Target, a CoA-binding domain-containing protein: MKKGAKVGNLKQKNIAIVGVSHRAEKYGYKIFRDMLSAGYNVKGISVRGGEVLGHTLFKSLKELGIVPDMVITIVPSQVTENIVDECRELGIKEIWMQPGSESAVAIQKAKNHGITVTANACIMIEKGMW

Starting nanobody, numbered sequentially along its chain: QVQLVESGGGSVQAGGSLRLSCAASGNLSGVLFRGWFRQAPGKEREGVAALYIRSGSKYYADSVKGRFTVSLDNAKNTVYLQMNSLKPEDTALYYCAAQVLPTGGSYTDLDVSFYWGQGTQVTVSA

The two are predicted to dock like this:
């Protein structure tokens, strides 16, 4: 394993956030806003599509047209279970399940697909944005 | 719904210790984390320590690792922050926080709530 390779090189990754909200008081909106402000390369996914903070929201991971390096889920755990299947289909290798977005099923499914999973940790706190 | 009350702040000389308490009341079902944030004069609020309830794992900011310990007393619904080897740079207003996943919710996005205490002052003199 190459020394110096680390999960902490997050600003160099293409990140897709699943569960971005159009409402400013919502968790998914706040995370999207603050990751953009901090200079992360983030694209937002919302089944509604549309636009938030001047950025197009895509309706699915498939619609991105690229394979992100990492997916962050901010959706109910049942939705996360389906997102893991999409990650396998699209060749996405890493998923971060925000607190409350995880389930034992989702985590095990990701591991069975060889997808690196982080759960039970808030990316905003862990990376110093909150 | 959830109320958080901090206590234990005060003034101490560098090298000293303090223990902050955060008592929670109200509906704690669905709590995802309990934690501590601080805000020094002229600086942004920053996360200090957190306890992720479902896993039991803990987070500490680099500036406090090895000096601060977060813990939970379930019987009292109280989270503690043990602060040892205090430095003048630790001077700040300390807030406890809780993140809660309420019942119901959206099929398309995660709907969590944050609750904050009013803060307790910690002052560390040289």

Every structure and every statement about binding here comes from computational prediction rather than measurement.

## Design 1: Val112 to Ala

The first mutation, Val112 to Ala in the binder's CDR3, shortened a side chain that rested against target Tyr27. It was predicted to impair binding, so the starting design remained the reference. Alanine still reached Tyr27, but probably covered less of the aromatic ring than the branched valine had.

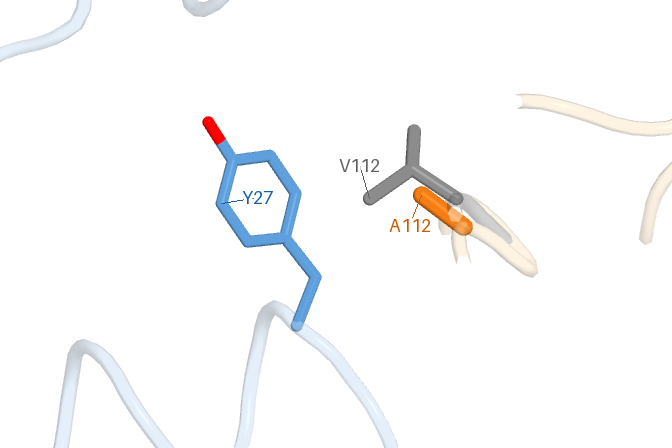
Binder Val112 (gray) to Ala (orange), beside target Tyr27 (blue). The close-ups each come from a single predicted structure, whose polar contacts are dashed; only those that persist from model to model count as bonds in the text.

## Design 2: Asp109 to Glu

Asp109 to Glu lengthened an acidic CDR3 residue that lay against target Gly19. This design was predicted to bind more tightly and became the reference. Glutamate touched target Ser21 and formed a hydrogen bond with it, suggesting that the extra methylene brought the carboxylate within reach of a polar partner.

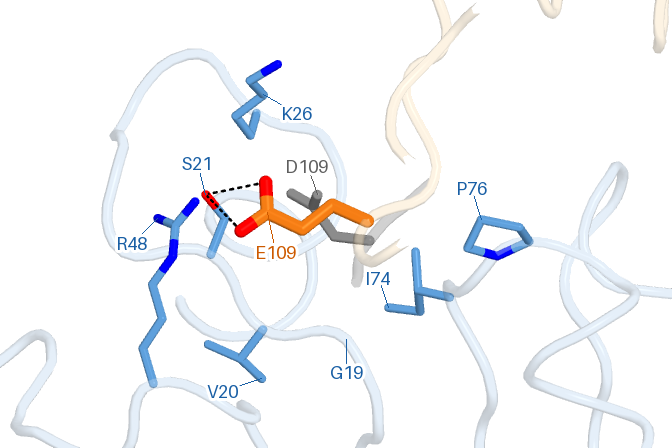
Asp109 to Glu, with target residues including Gly19 and Ser21.

## Design 3: Glu109 to Pro

Glu109 to Pro replaced the newly adopted side chain that bonded to target Ser21. The mutation was predicted to diminish binding sharply, and Glu109 stayed. Proline only grazed target Ile74 and Pro76. Its side chain cannot form the bond to Ser21, and its ring may also have constrained the loop unfavorably.

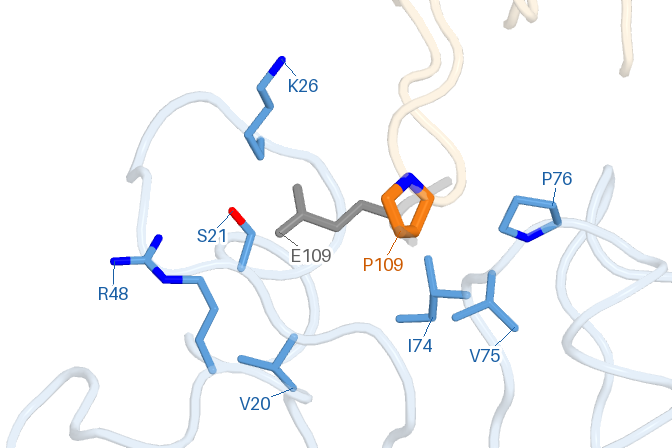
Glu109 to Pro, near target Ser21, Ile74 and Pro76.

## Design 4: Tyr52 to Phe

In CDR2, Tyr52 to Phe removed a hydroxyl group. The tyrosine had leaned on target Asn120 and Ala121 while hydrogen bonding to target Glu126 and the Cys122 backbone. The change was predicted to destabilize the complex and was dropped.

Phenylalanine sat against target Pro99, Asn120, Ala121 and Cys122, but the hydrogen bonds were gone, as was a backbone bond between binder Gly47 and target Trp130. The ring alone apparently could not replace the hydroxyl's polar interactions.

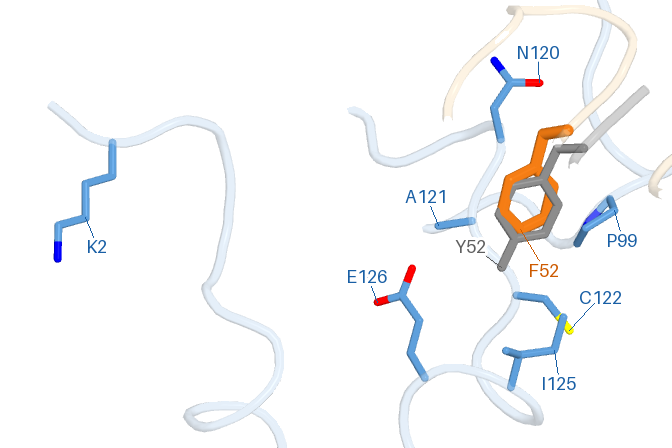
Tyr52 to Phe, among target Pro99, Asn120, Ala121, Cys122 and Glu126.

## Design 5: Tyr52 to Ser

Tyr52 to Ser kept a hydroxyl but removed the ring that met target Asn120 and Ala121. It was predicted to be very harmful, and the reference was retained. No reliable binding pose emerged, so the new contacts were unknown. Serine was probably too short to put its hydroxyl where tyrosine's had been.

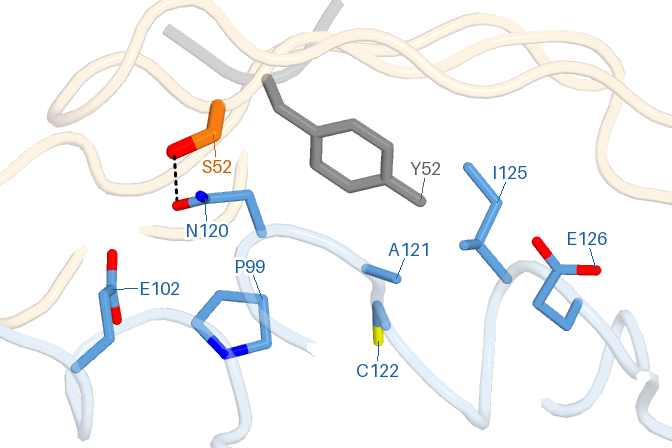
Tyr52 to Ser, with target Asn120, Ala121, Cys122 and Glu126.

## Design 6: Ser55 to Asp

Ser55 to Asp placed a negative charge on a CDR2 residue that touched target Asn120. The design was predicted to bind more weakly and was set aside.

Aspartate hydrogen bonded to Asn120, but the binder shifted. Its Phe33 and Phe37 left target Ile125, with Phe33 moving to target Pro99 and Trp130, and its Gly47 switched backbone partners from target Trp130 to Gly128. The rearrangement seemingly cost more than the new bond supplied.

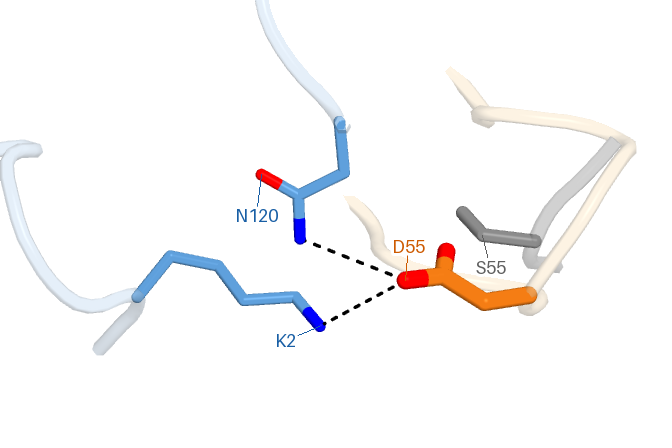
Ser55 to Asp, alongside target Lys2 and Asn120.

## Design 7: Phe33 to Met

Phe33 to Met, in CDR1, exchanged a ring that contacted target Ile125 for a flexible hydrophobic chain. Predicted to boost binding, it joined Glu109 in the reference. Methionine also contacted Ile125, while binder Phe114 lost touch with target Tyr27. The flexible chain may have fitted more comfortably, but the contacts did not explain the gain.

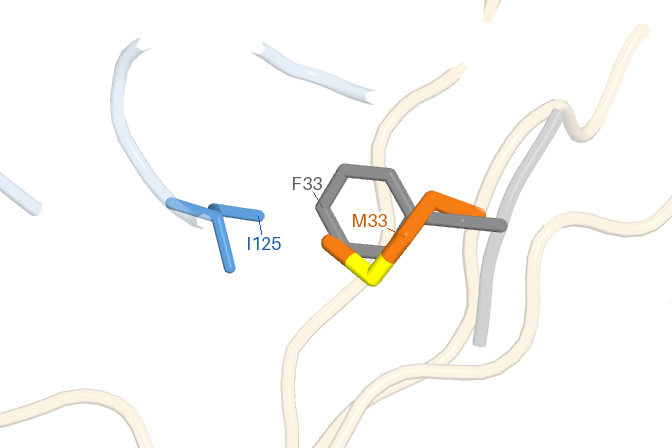
Phe33 to Met, next to target Ile125.

## Design 8: Gly105 to Ser

Gly105 to Ser added a small side chain at a CDR3 position with no persistent target contact. The mutation was predicted to be harmless, though without benefit, and was not adopted. Serine made no lasting contact either, which likely explained the indifference.

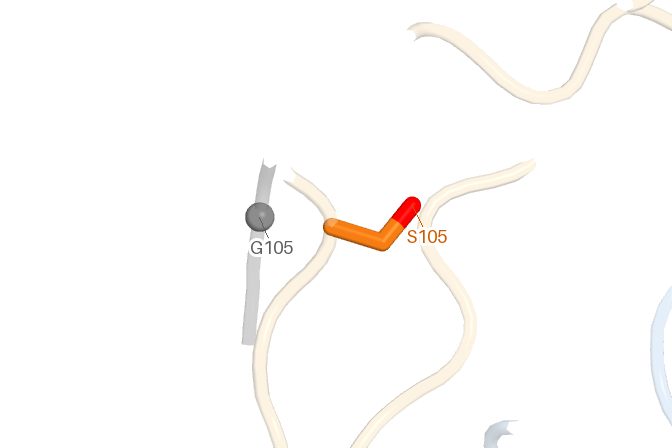
Gly105 to Ser, with no target residue near enough to be shown.

## Design 9: Leu110 to Met

Leu110 to Met altered a CDR3 residue nestled among target Tyr27, Ile74, Val75, Gly100 and Ser101, its backbone hydrogen bonded to that of Ile74. Binding was predicted to stay about the same, and the reference kept leucine. Methionine preserved the packing and added target Pro76, but lacked the backbone bond. These changes may have offset each other.

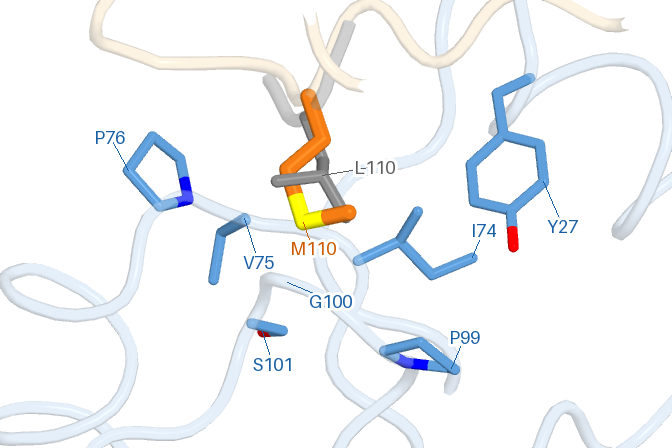
Leu110 to Met, amid target Tyr27, Ile74, Val75 and Pro76.

## Design 10: Tyr52 to Lys

Tyr52 to Lys put a flexible, positive side chain in place of the ring, which in this reference lay against target Pro99, Asn120, Ala121 and Cys122. This was predicted to impair binding severely, so tyrosine stayed. The binder could not be placed with confidence. Any attraction to target Glu126 presumably failed to compensate for losing the ring and its hydroxyl.

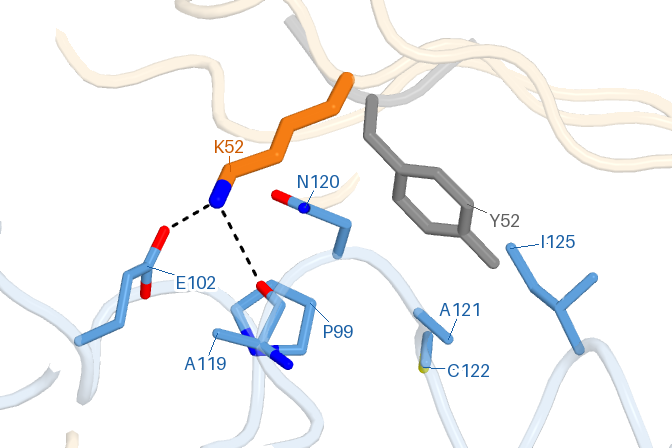
Tyr52 to Lys, near target Pro99, Asn120, Ala121 and Cys122.

## Design 11: Tyr52 to Ile

Tyr52 to Ile introduced a branched hydrocarbon where tyrosine had bonded to target Cys122 and Glu126. It was predicted to destabilize the complex greatly and was discarded.

Isoleucine touched target Pro99, Asn120 and Ala121 without hydrogen bonding. The pose changed, bringing binder Met33 onto target Pro99, Cys122 and Trp130 and taking binder Phe37 off target Ile125. Hydrophobicity alone seemed insufficient to hold this site.

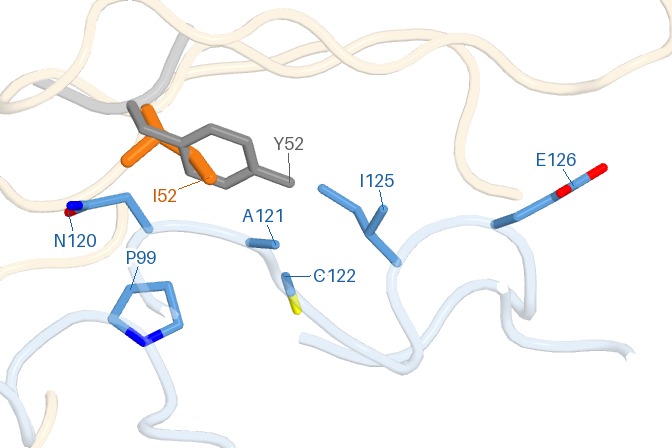
Tyr52 to Ile, with target Pro99, Asn120, Ala121 and Ile125.

## Design 12: Leu110 to Tyr

Leu110 to Tyr brought a large ring to the site leucine occupied among target Tyr27, Ile74, Val75, Gly100 and Ser101. The design was predicted to bind far more weakly, leaving the reference unchanged.

Tyrosine kept those neighbors and bonded to the backbone of target Pro99, which binder Gln99 now also touched, but the backbone bond to Ile74 disappeared. Binder Met33, Tyr52 and Thr108 lost contact with target Ile125, Pro99 and Val47, respectively. Since methionine had lost the same bond harmlessly, wider disruption by the bulky ring was the likelier cause.

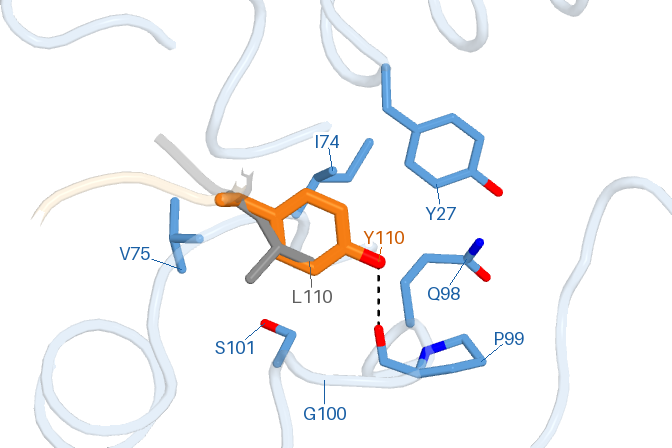
Leu110 to Tyr, among target Tyr27, Ile74, Val75 and Pro99.

## Design 13: Leu110 to Ile

Leu110 to Ile moved the branch point of the side chain lying against target Tyr27, Ile74 and their neighbors. It was predicted to leave binding essentially unchanged and was not carried forward. Isoleucine retained leucine's contacts, including the backbone bond, and reached target Pro76, while binder Glu109 picked up target Gly19. The site appeared to accept nonaromatic hydrophobic residues of about leucine's size.

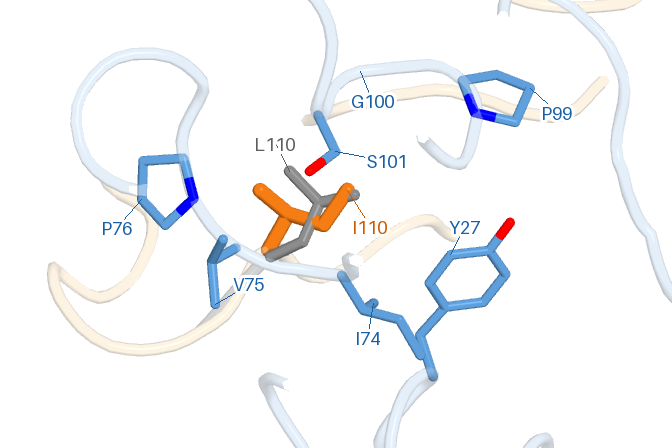
Leu110 to Ile, beside target Tyr27, Ile74, Val75 and Pro76.

## Design 14: Tyr52 to Asp

Tyr52 to Asp substituted a short acid for the binder's hydrogen bonding partner of target Cys122 and Glu126. The mutation was predicted to diminish binding greatly and was rejected. The modelled pose was too uncertain to interpret. Loss of the ring probably mattered, and repulsion from Glu126 may have added to the cost.

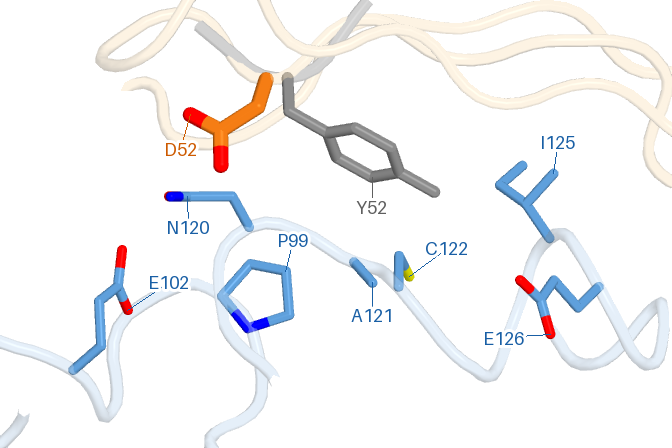
Tyr52 to Asp, near target Glu102, Cys122 and Glu126.

## Design 15: Gln99 to Phe

Gln99 to Phe replaced a polar CDR3 residue that only brushed target Tyr27, Cys122, Ile125 and Trp130. This mutation was predicted to improve binding, and the reference now carried it with Met33 and Glu109.

Phenylalanine settled against Ile125 and Trp130. Binder Tyr59 also gained a hydrogen bond to the Ile125 backbone, and binder Phe114 regained target Tyr27. The ring likely filled a hydrophobic patch that glutamine had covered poorly.

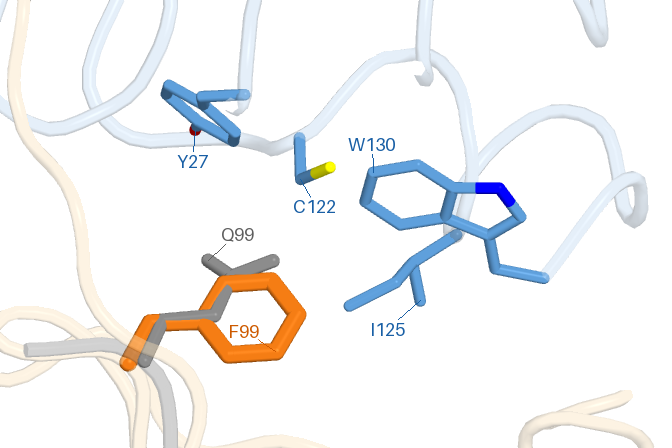
Gln99 to Phe, with target Tyr27, Cys122, Ile125 and Trp130.

## Design 16: Tyr52 to Asn

Tyr52 to Asn put a small amide where the ring met target Pro99, Asn120, Ala121 and Cys122. It was predicted to be highly harmful, and the reference stood.

Asparagine made only glancing contact with target Pro99 and Glu102, and the binder moved. Its Met33, Ala50 and Tyr59 found new contacts, but its Arg54 lost a salt bridge to target Glu102, its Ser55 left target Asn120, and its Gly47 lost the backbone bond to target Trp130. Tyrosine thus seemed to help position the surrounding interface.

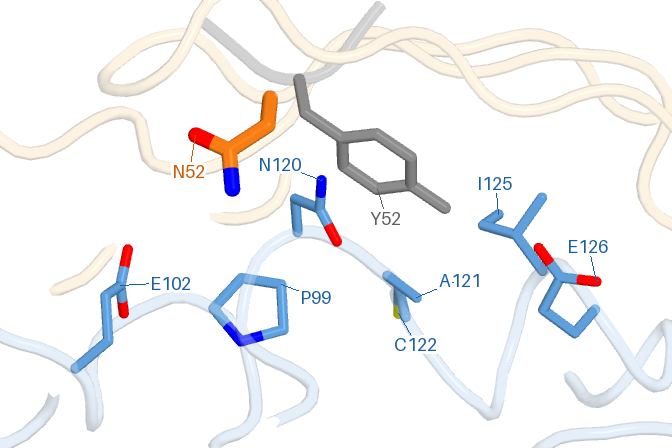
Tyr52 to Asn, alongside target Pro99, Glu102 and Asn120.

## Design 17: Thr108 to Asp

Thr108 to Asp added a charge to a CDR3 residue resting on target Val47. The design was predicted to bind about as tightly as the reference, which kept threonine. Aspartate maintained the Val47 contact and formed a salt bridge with target Arg48. The cost of stripping water from the charges may have cancelled their attraction.

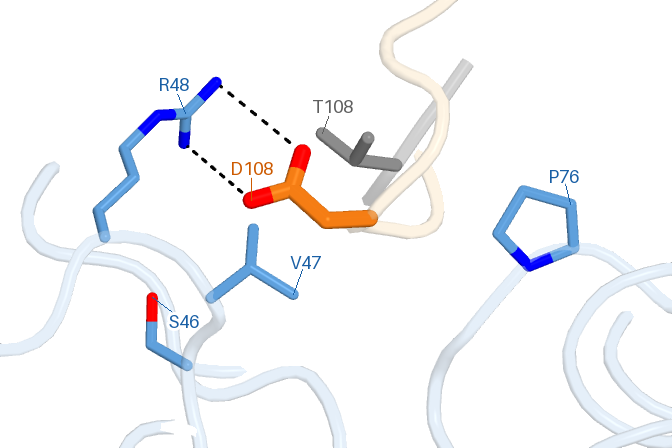
Thr108 to Asp, next to target Val47 and Arg48.

## Design 18: Tyr107 to Lys

Tyr107 to Lys changed a CDR3 residue that skimmed target Pro76 and Val79. It was predicted to be neutral for binding and was not kept. Lysine touched the same residues just as lightly, suggesting that this position contributed little.

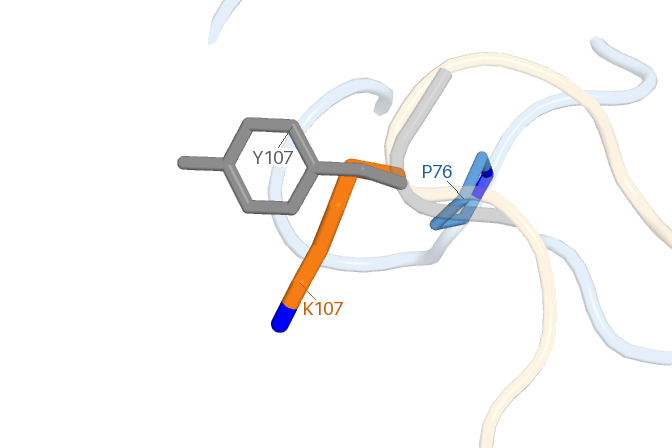
Tyr107 to Lys, beside target Pro76.

## What the predictions favored

The best design combined Phe33 to Met, Gln99 to Phe and Asp109 to Glu. It was predicted to bind far more tightly than the starting nanobody, with a confidently modelled interface.

Final sequence: QVQLVESGGGSVQAGGSLRLSCAASGNLSGVLMRGWFRQAPGKEREGVAALYIRSGSKYYADSVKGRFTVSLDNAKNTVYLQMNSLKPEDTALYYCAAFVLPTGGSYTELDVSFYWGQGTQVTVSA

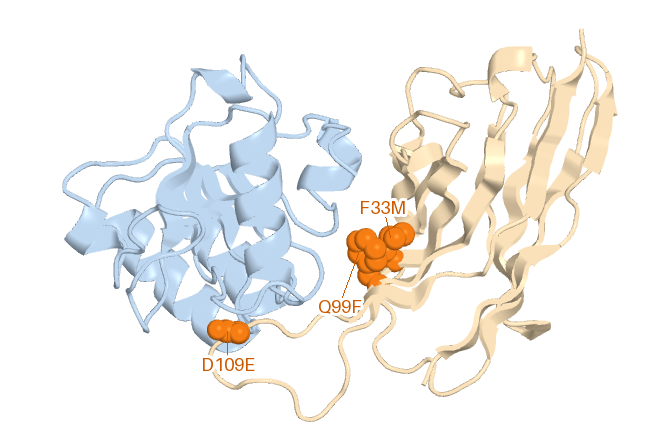
The final complex, with the target pale blue, the binder pale orange and side chains differing from the start as orange spheres.

The predictions most clearly favored tyrosine at binder position 52, with its ring against target Pro99, Asn120 and Ala121 and hydrogen bonds to Cys122 and Glu126. At binder position 110, they accepted leucine, isoleucine or methionine against target Tyr27, Ile74 and Val75. They also preferred binder Phe99 on the hydrophobic patch of target Ile125 and Trp130, Glu109 reaching target Ser21, valine over alanine at 112 beside target Tyr27, and methionine over phenylalanine at 33.

Binder Leu32, Phe37, Gly47, Tyr59 and Phe114 supplied further contacts, and its Arg54 and Asp111 formed salt bridges with target Glu102 and Lys26, although none of these was varied. Binder positions 105, 107 and 108 tolerated the mutations tried.

The predictions disfavored replacing binder Tyr52, especially with a nonaromatic residue, as well as tyrosine at 110, proline at 109 and aspartate at 55. Overall, they favored side chains that fitted the existing pose, and a new hydrogen bond or salt bridge did not guarantee a predicted gain.